Student: A tryptophan sits on a strand near the start of our target, a bacterial RelE/ParE family toxin, and an antibody Fv is the candidate binder.

The target is MSYRIEWLRSAVRELNALPVPVAMRIGEAVGRLAEKPRPSGCKKLTGHKDLWRIRIGNYRVIYFIGDAIKLVRIEKVSDRKDAYR

The starting Fv is VH: QVQLTESGPGLVAPSQSLSITCTVSGFPLTAYHLHWVRQPPGKGLEWLVVIIDTGSTYYNSALKSRLSISKDNSKSQVFLKMNSLQTDDTAMYYCARIPSNGYWGQGTTLTVSS VL: DIELTQSPATLSVTPGDSVSLSCRASQSIDGYLHWYQQKSHESPRLLIKYASTLESGIPSRFSGSGSGTDFTLSINSVETEDFGMYFCQQFYGDSSTFGGGTKLEIK

This is the structural model for those sequences.
Amino acid sequence: MSYRIEWLRSAVRELNALPVPVAMRIGEAVGRLAEKPRPSGCKKLTGHKDLWRIRIGNYRVIYFIGDAIKLVRIEKVSDRKDAYR
Amino acid sequence: QVQLTESGPGLVAPSQSLSITCTVSGFPLTAYHLHWVRQPPGKGLEWLVVIIDTGSTYYNSALKSRLSISKDNSKSQVFLKMNSLQTDDTAMYYCARIPSNGYWGQGTTLTVSS
Amino acid sequence: DIELTQSPATLSVTPGDSVSLSCRASQSIDGYLHWYQQKSHESPRLLIKYASTLESGIPSRFSGSGSGTDFTLSINSVETEDFGMYFCQQFYGDSSTFGGGTKLEIK
Repeated sequence: MSYRIEWLRSAVRELNALPVPVAMRIGEAVGRLAEKPRPSGCKKLTGHKDLWRIRIGNYRVIYFIGDAIKLVRIEKVSDRKDAYR
Repeated sequence: QVQLTESGPGLVAPSQSLSITCTVSGFPLTAYHLHWVRQPPGKGLEWLVVIIDTGSTYYNSALKSRLSISKDNSKSQVFLKMNSLQTDDTAMYYCARIPSNGYWGQGTTLTVSS
Repeated sequence: DIELTQSPATLSVTPGDSVSLSCRASQSIDGYLHWYQQKSHESPRLLIKYASTLESGIPSRFSGSGSGTDFTLSINSVETEDFGMYFCQQFYGDSSTFGGGTKLEIK
């Protein structure tokens, strides 16, 4: 029951702008969403349909879950400090 | 079931090029990083290169001029090329999905000998 | 490049002993250090990732600690299947390196 992982182009650019060790750690966490799209510590975002967030160190990943089509789409990778802007 | 399998030429002469392929199954290359690591006989591990999930590449600085890595996401294959082989390039060559779930291939032996 | 120095080079112990293996980095790598076990004629096996996170399926007698430059792999009550080589790996900058390894052998 694996979900397909897609990345918005903007999210790829955000990932590639990070230090390599951070980008790799984030990629690892995103890969696990294919098997478990709502892991421990995830949070559904208020005011957004089917948007979720996970945290990795000082960063967060915002993603969409489409259960009917088994899709996880990565929409944003940002520093947690920047999440309120 | 996650699997990684290396395939390569086995024996090559000095000054030739190595071309090896890692074929993966059980996961998409768009979600994981793939590394190449080698191990000379009786010696430790030497990291060579990674191609990350988005396609960016990072190389061992001492070997960068001789290495290239690419992948074909639709075929689930990662390719390593190394030019100008010498006898000290003799080693077991592994592809690995690390440190994610710590999956390694069984390795493929390269012998560089006249 | 960031060098990793593993010590000791060889550690001879009796099953049941508790041991610690050292990995020291030439500069701070925060917690971007991973530990692997390798037995004869086998591929490496991930034990610990990000300094202290135990990989799924690894016995709880293995643990990792440290940050910055000094890292330790601990094995509480060594079992016969634990003998082999142990390597640390860093990936802090835009390249990675492995330590030279510690051989854990039966006394």

Tutor: Call its heavy and light chains HC and LC, each numbered sequentially; residues without those labels are the target's. All structures and outcomes here are computed, not measured. Each trial is compared with the incumbent, the best design so far.

Student: Would HC I98E, in CDR-H3, be worth keeping?

Tutor: No, predicted binding declines. A hydrophobic side chain becomes an acid, but neither the starting Fv nor the variant has a reliable pose, so no contact explains the drop.

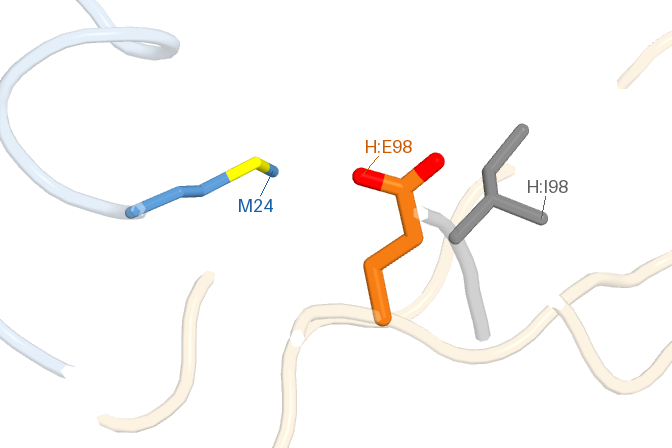
HC I98E near M24, with the old binder laid onto the new pose; in close-ups the old side chain is gray, the new one orange and the target's residues blue. In every panel, a dashed line is a polar contact in that particular model; only those that persist from model to model count as bonds in the text.

Student: Does HC P99R, next door, strengthen or weaken the complex?

Tutor: It is predicted to weaken it. Losing proline's rigid ring might loosen the loop, though the docking remains too uncertain to tell.

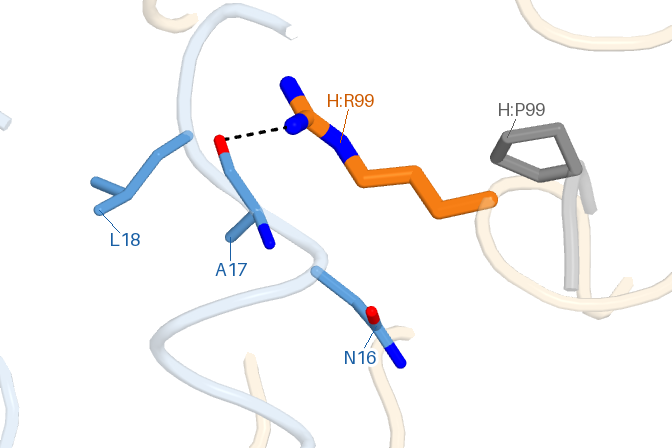
HC P99R near N16, A17 and L18, with the old binder laid onto the new pose.

Student: Could HC T30W, in CDR-H1, give a tighter hold?

Tutor: No, the modelled hold is looser. Tryptophan offers much more surface than threonine, but the Fv still finds no definite placement.

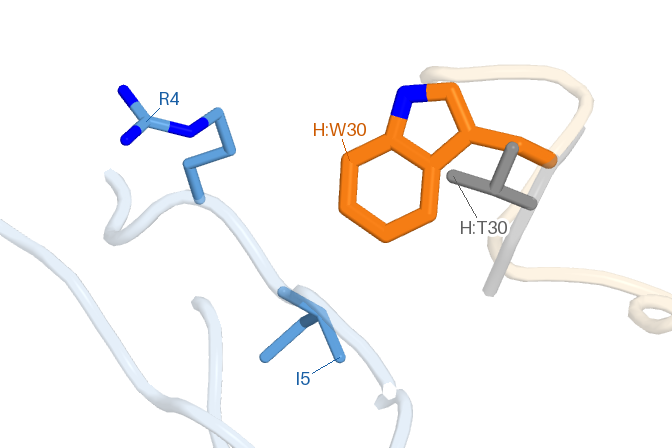
HC T30W beside R4 and I5.

Student: Would LC Y50D, in CDR-L2, be worth adopting?

Tutor: Not especially; predicted binding barely changes. Trading the aromatic ring for a short acid leaves the pose unresolved, and the incumbent stays.

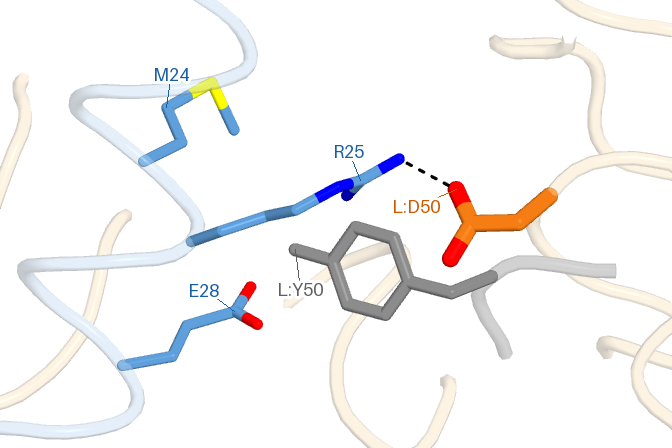
LC Y50D with M24, R25 and E28.

Student: What does LC F91W, in CDR-L3, do to the complex?

Tutor: It weakens it, by prediction. The ring system grows, but there are no trustworthy contacts to show why that hurts.

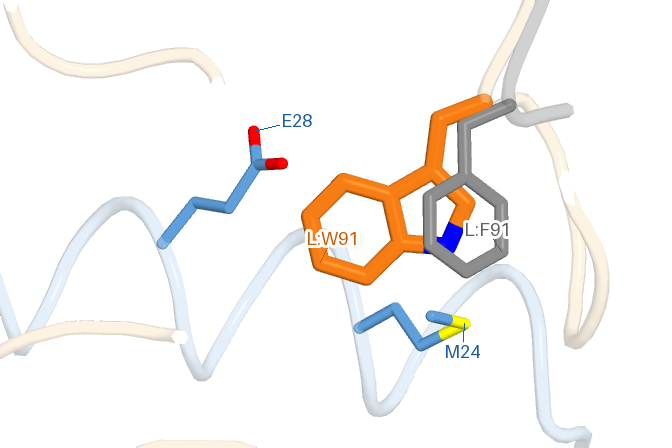
LC F91W near M24 and E28, with the old binder laid onto the new pose.

Student: Could LC Y50K tighten the hold?

Tutor: No, a looser hold is expected. This long, positive side chain fares worse than aspartate did, though without a settled pose we cannot blame any particular target charge.

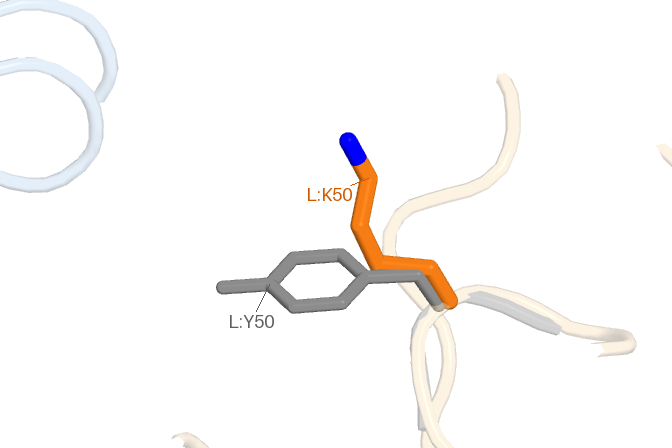
LC Y50K, with the old binder laid onto the new pose and no target residue close enough to draw.

Student: Would LC Y50G be worth keeping?

Tutor: No, computed binding declines. Glycine removes the side chain altogether, and the Fv's position on the target is still undetermined.

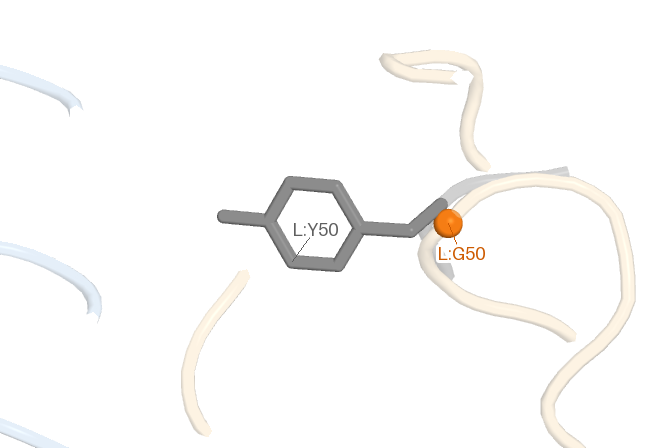
LC Y50G, with the old binder laid onto the new pose and no target residue near enough to show.

Student: Does LC Y50I strengthen or weaken the complex?

Tutor: The prediction is a weaker complex. Isoleucine is hydrophobic but lacks tyrosine's ring and hydroxyl; again, no dependable pose reveals what matters. The starting Fv remains the incumbent.

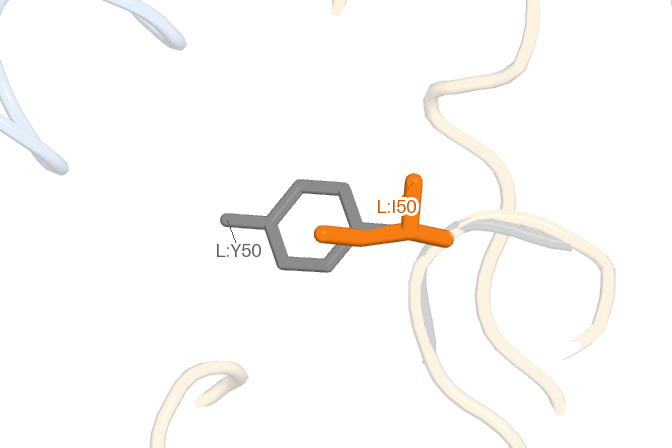
LC Y50I, with the old binder laid onto the new pose and no target residue within drawing range.

Student: Could LC G31D, in CDR-L1, give a tighter hold?

Tutor: Yes, a far tighter predicted hold. Where glycine had no side chain to offer, aspartate forms a salt bridge with R25, on a target helix, and the Fv now takes a definite pose. Pairing those opposite charges plausibly anchors the binder. This becomes the incumbent.

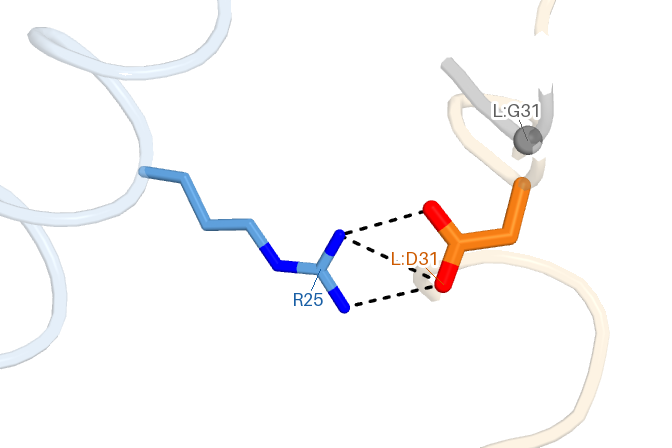
LC G31D with R25.

Student: Would LC G93T, in CDR-L3, be worth adding?

Tutor: Yes, predicted binding improves, so it is carried forward. Glycine only grazes V20 and P21, and threonine only grazes V20, so local contact explains little. Elsewhere, HC H33 gains packing against G27, HC T54 meets W7 and V12, and LC K49 is no longer close to the like-charged R32. Threonine may restrain the loop and help the whole Fv sit better.

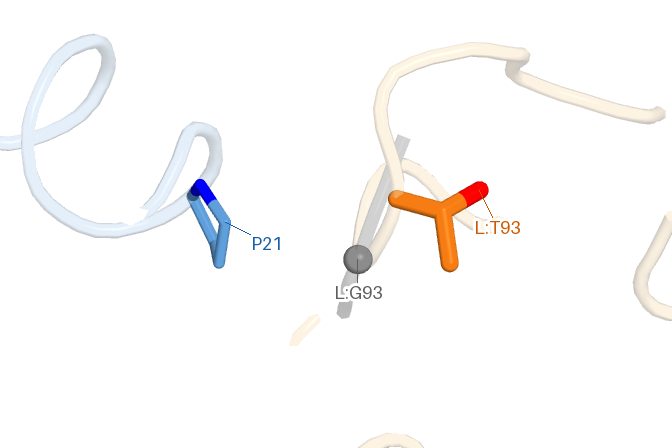
LC G93T beside P21.

Student: Does LC T93W strengthen or weaken the complex?

Tutor: It weakens it greatly in the model. The light touch on V20 gives way to a complex with no reliable pose at all. Since glycine and threonine both allow docking, tryptophan is probably too bulky here. Threonine stays.

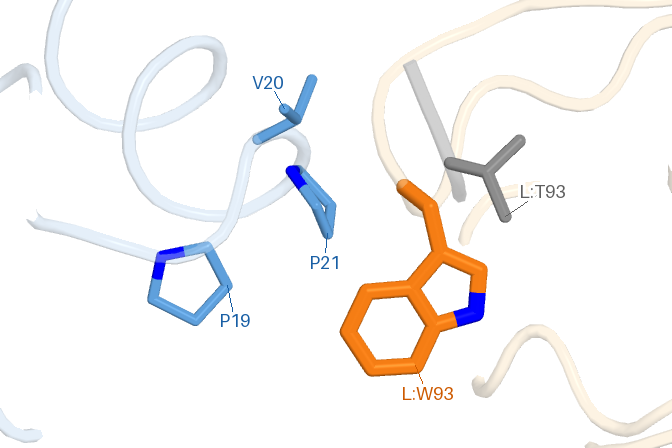
LC T93W near P19, V20 and P21, with the variant laid onto the earlier design's pose.

Student: Could HC D53L, in CDR-H2, tighten the hold?

Tutor: Yes, the computed hold is tighter, making this the incumbent. Aspartate scarcely reaches W7 and G27, whereas leucine packs against both. A tryptophan ring and the bare stretch of helix at a glycine offer little to a charge, so a nonpolar side chain likely suits them better.

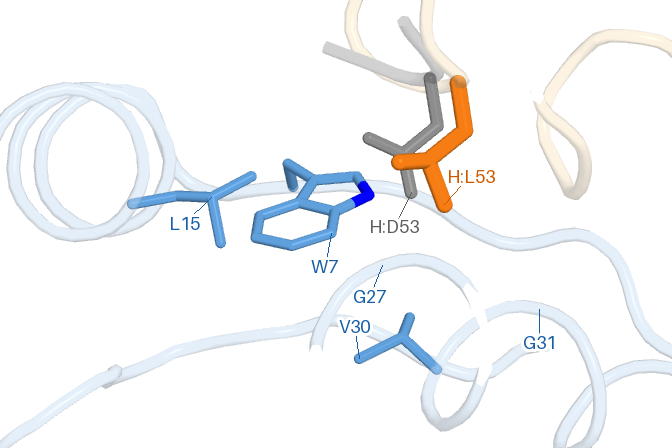
HC D53L among W7, L15, G27, V30 and G31.

Student: Would the neighbouring substitution, HC T54I, be worth keeping?

Tutor: Yes, binding is expected to improve, and it joins the incumbent. Threonine lies against W7 and V12; isoleucine keeps W7 and exchanges V12 for L15. Both side chains are branched, but replacing the hydroxyl with hydrocarbon seems a better match for this greasy patch.

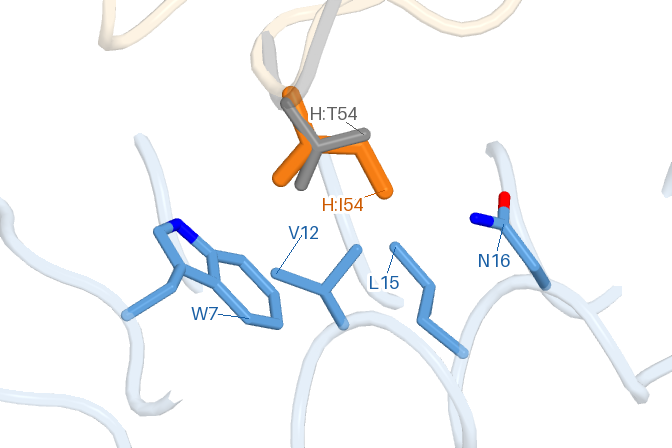
HC T54I with W7, V12, L15 and N16.

Student: Does HC L53H strengthen or weaken the complex?

Tutor: It is predicted to weaken it sharply. In the incumbent, leucine rests against W7, G27 and V30. Histidine keeps the first two but loses V30, and HC A31 loses its contact with the target's G31. Taken with aspartate's showing, that suggests this spot prefers an aliphatic side chain to a polar one. Leucine stays.

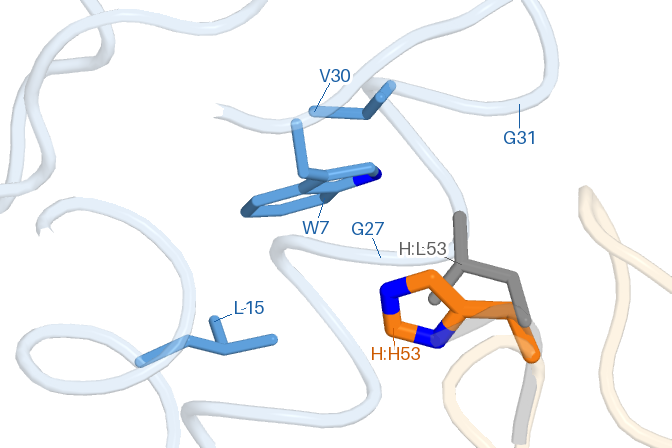
HC L53H among W7, L15, G27, V30 and G31.

Student: Could HC H33N, in CDR-H1, give a tighter hold?

Tutor: No, a much looser one is predicted. Histidine hydrogen-bonds to the backbone of M24 and packs against M24, G27 and E28. Asparagine retains only the M24 packing, while HC A31 parts from G31 and LC Y50 stops packing against E28. Asparagine can form hydrogen bonds too, but it apparently lacks the ring's reach and flat face, so histidine remains.

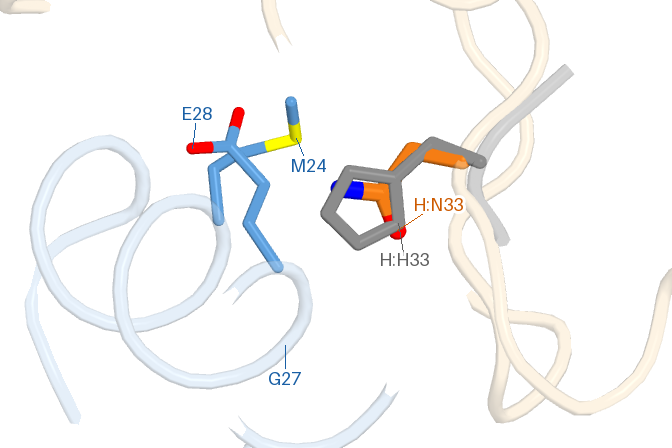
HC H33N with M24, G27 and E28.

Student: Would LC Y50W be worth adopting?

Tutor: No, predicted binding falls steeply. In the incumbent's pose, tyrosine lies against R25 and E28 and hydrogen-bonds to E28. Tryptophan keeps only R25, and HC H33 also loses E28. HC S100 picks up packing and a hydrogen bond with E28, and HC I54 reaches V12, but these evidently do not compensate. Tyrosine's shape and hydroxyl seem to fit this pose, although aspartate's neutral result in the undocked Fv cautions against generalising.

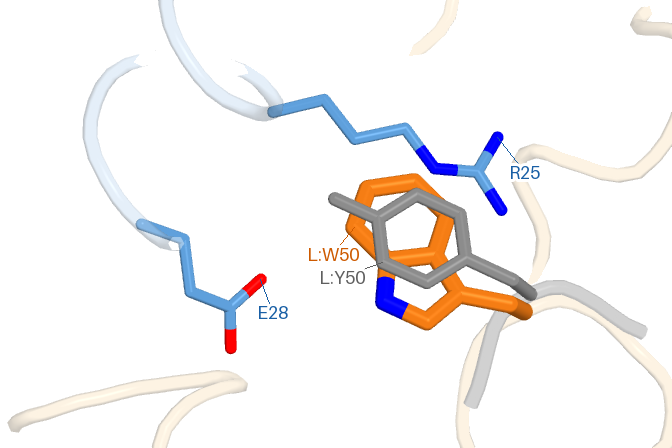
LC Y50W with R25 and E28.

Student: Which design is best overall?

Tutor: The one carrying LC G31D, LC G93T, HC D53L and HC T54I. Its predicted binding is far better than the starting Fv's, and its interface is modelled with confidence.

Its sequence is VH: QVQLTESGPGLVAPSQSLSITCTVSGFPLTAYHLHWVRQPPGKGLEWLVVIILIGSTYYNSALKSRLSISKDNSKSQVFLKMNSLQTDDTAMYYCARIPSNGYWGQGTTLTVSS VL: DIELTQSPATLSVTPGDSVSLSCRASQSIDDYLHWYQQKSHESPRLLIKYASTLESGIPSRFSGSGSGTDFTLSINSVETEDFGMYFCQQFYTDSSTFGGGTKLEIK

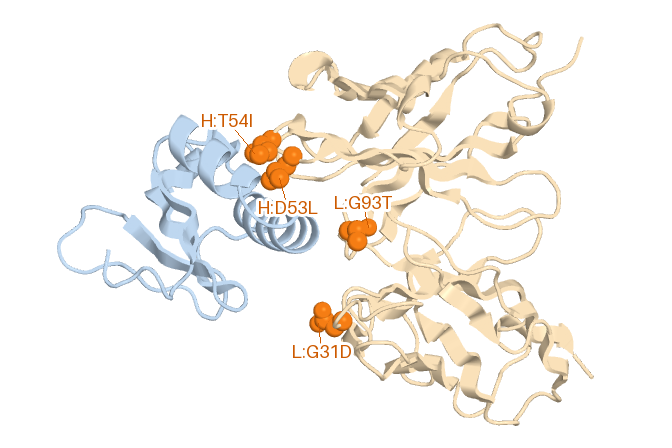
The whole final complex, with the target pale blue, the binder pale orange and the side chains that differ from the start as orange spheres.

Student: So what does this target want from a binder?

Tutor: The predictions favor an acid at LC 31 to pair with R25, and aliphatic side chains at HC 53 and HC 54 to cover W7, L15, G27 and V30. Along the helix, they favor histidine at HC 33, bonded to the M24 backbone, and tyrosine at LC 50, spanning R25 and E28. A modest side chain such as threonine suits LC 93.

Around these, the modelled interface surrounds M24 with HC I52, HC Y58 and LC F91. LC Y32 lies against P21 and R25, HC P99 against E28, and HC S56 hydrogen-bonds to N16, though no trial tests these contacts in the settled pose.

The predictions disfavor charged or polar side chains at HC 53, shrinking HC H33 to asparagine, and the extra bulk of tryptophan at LC 50 or LC 93.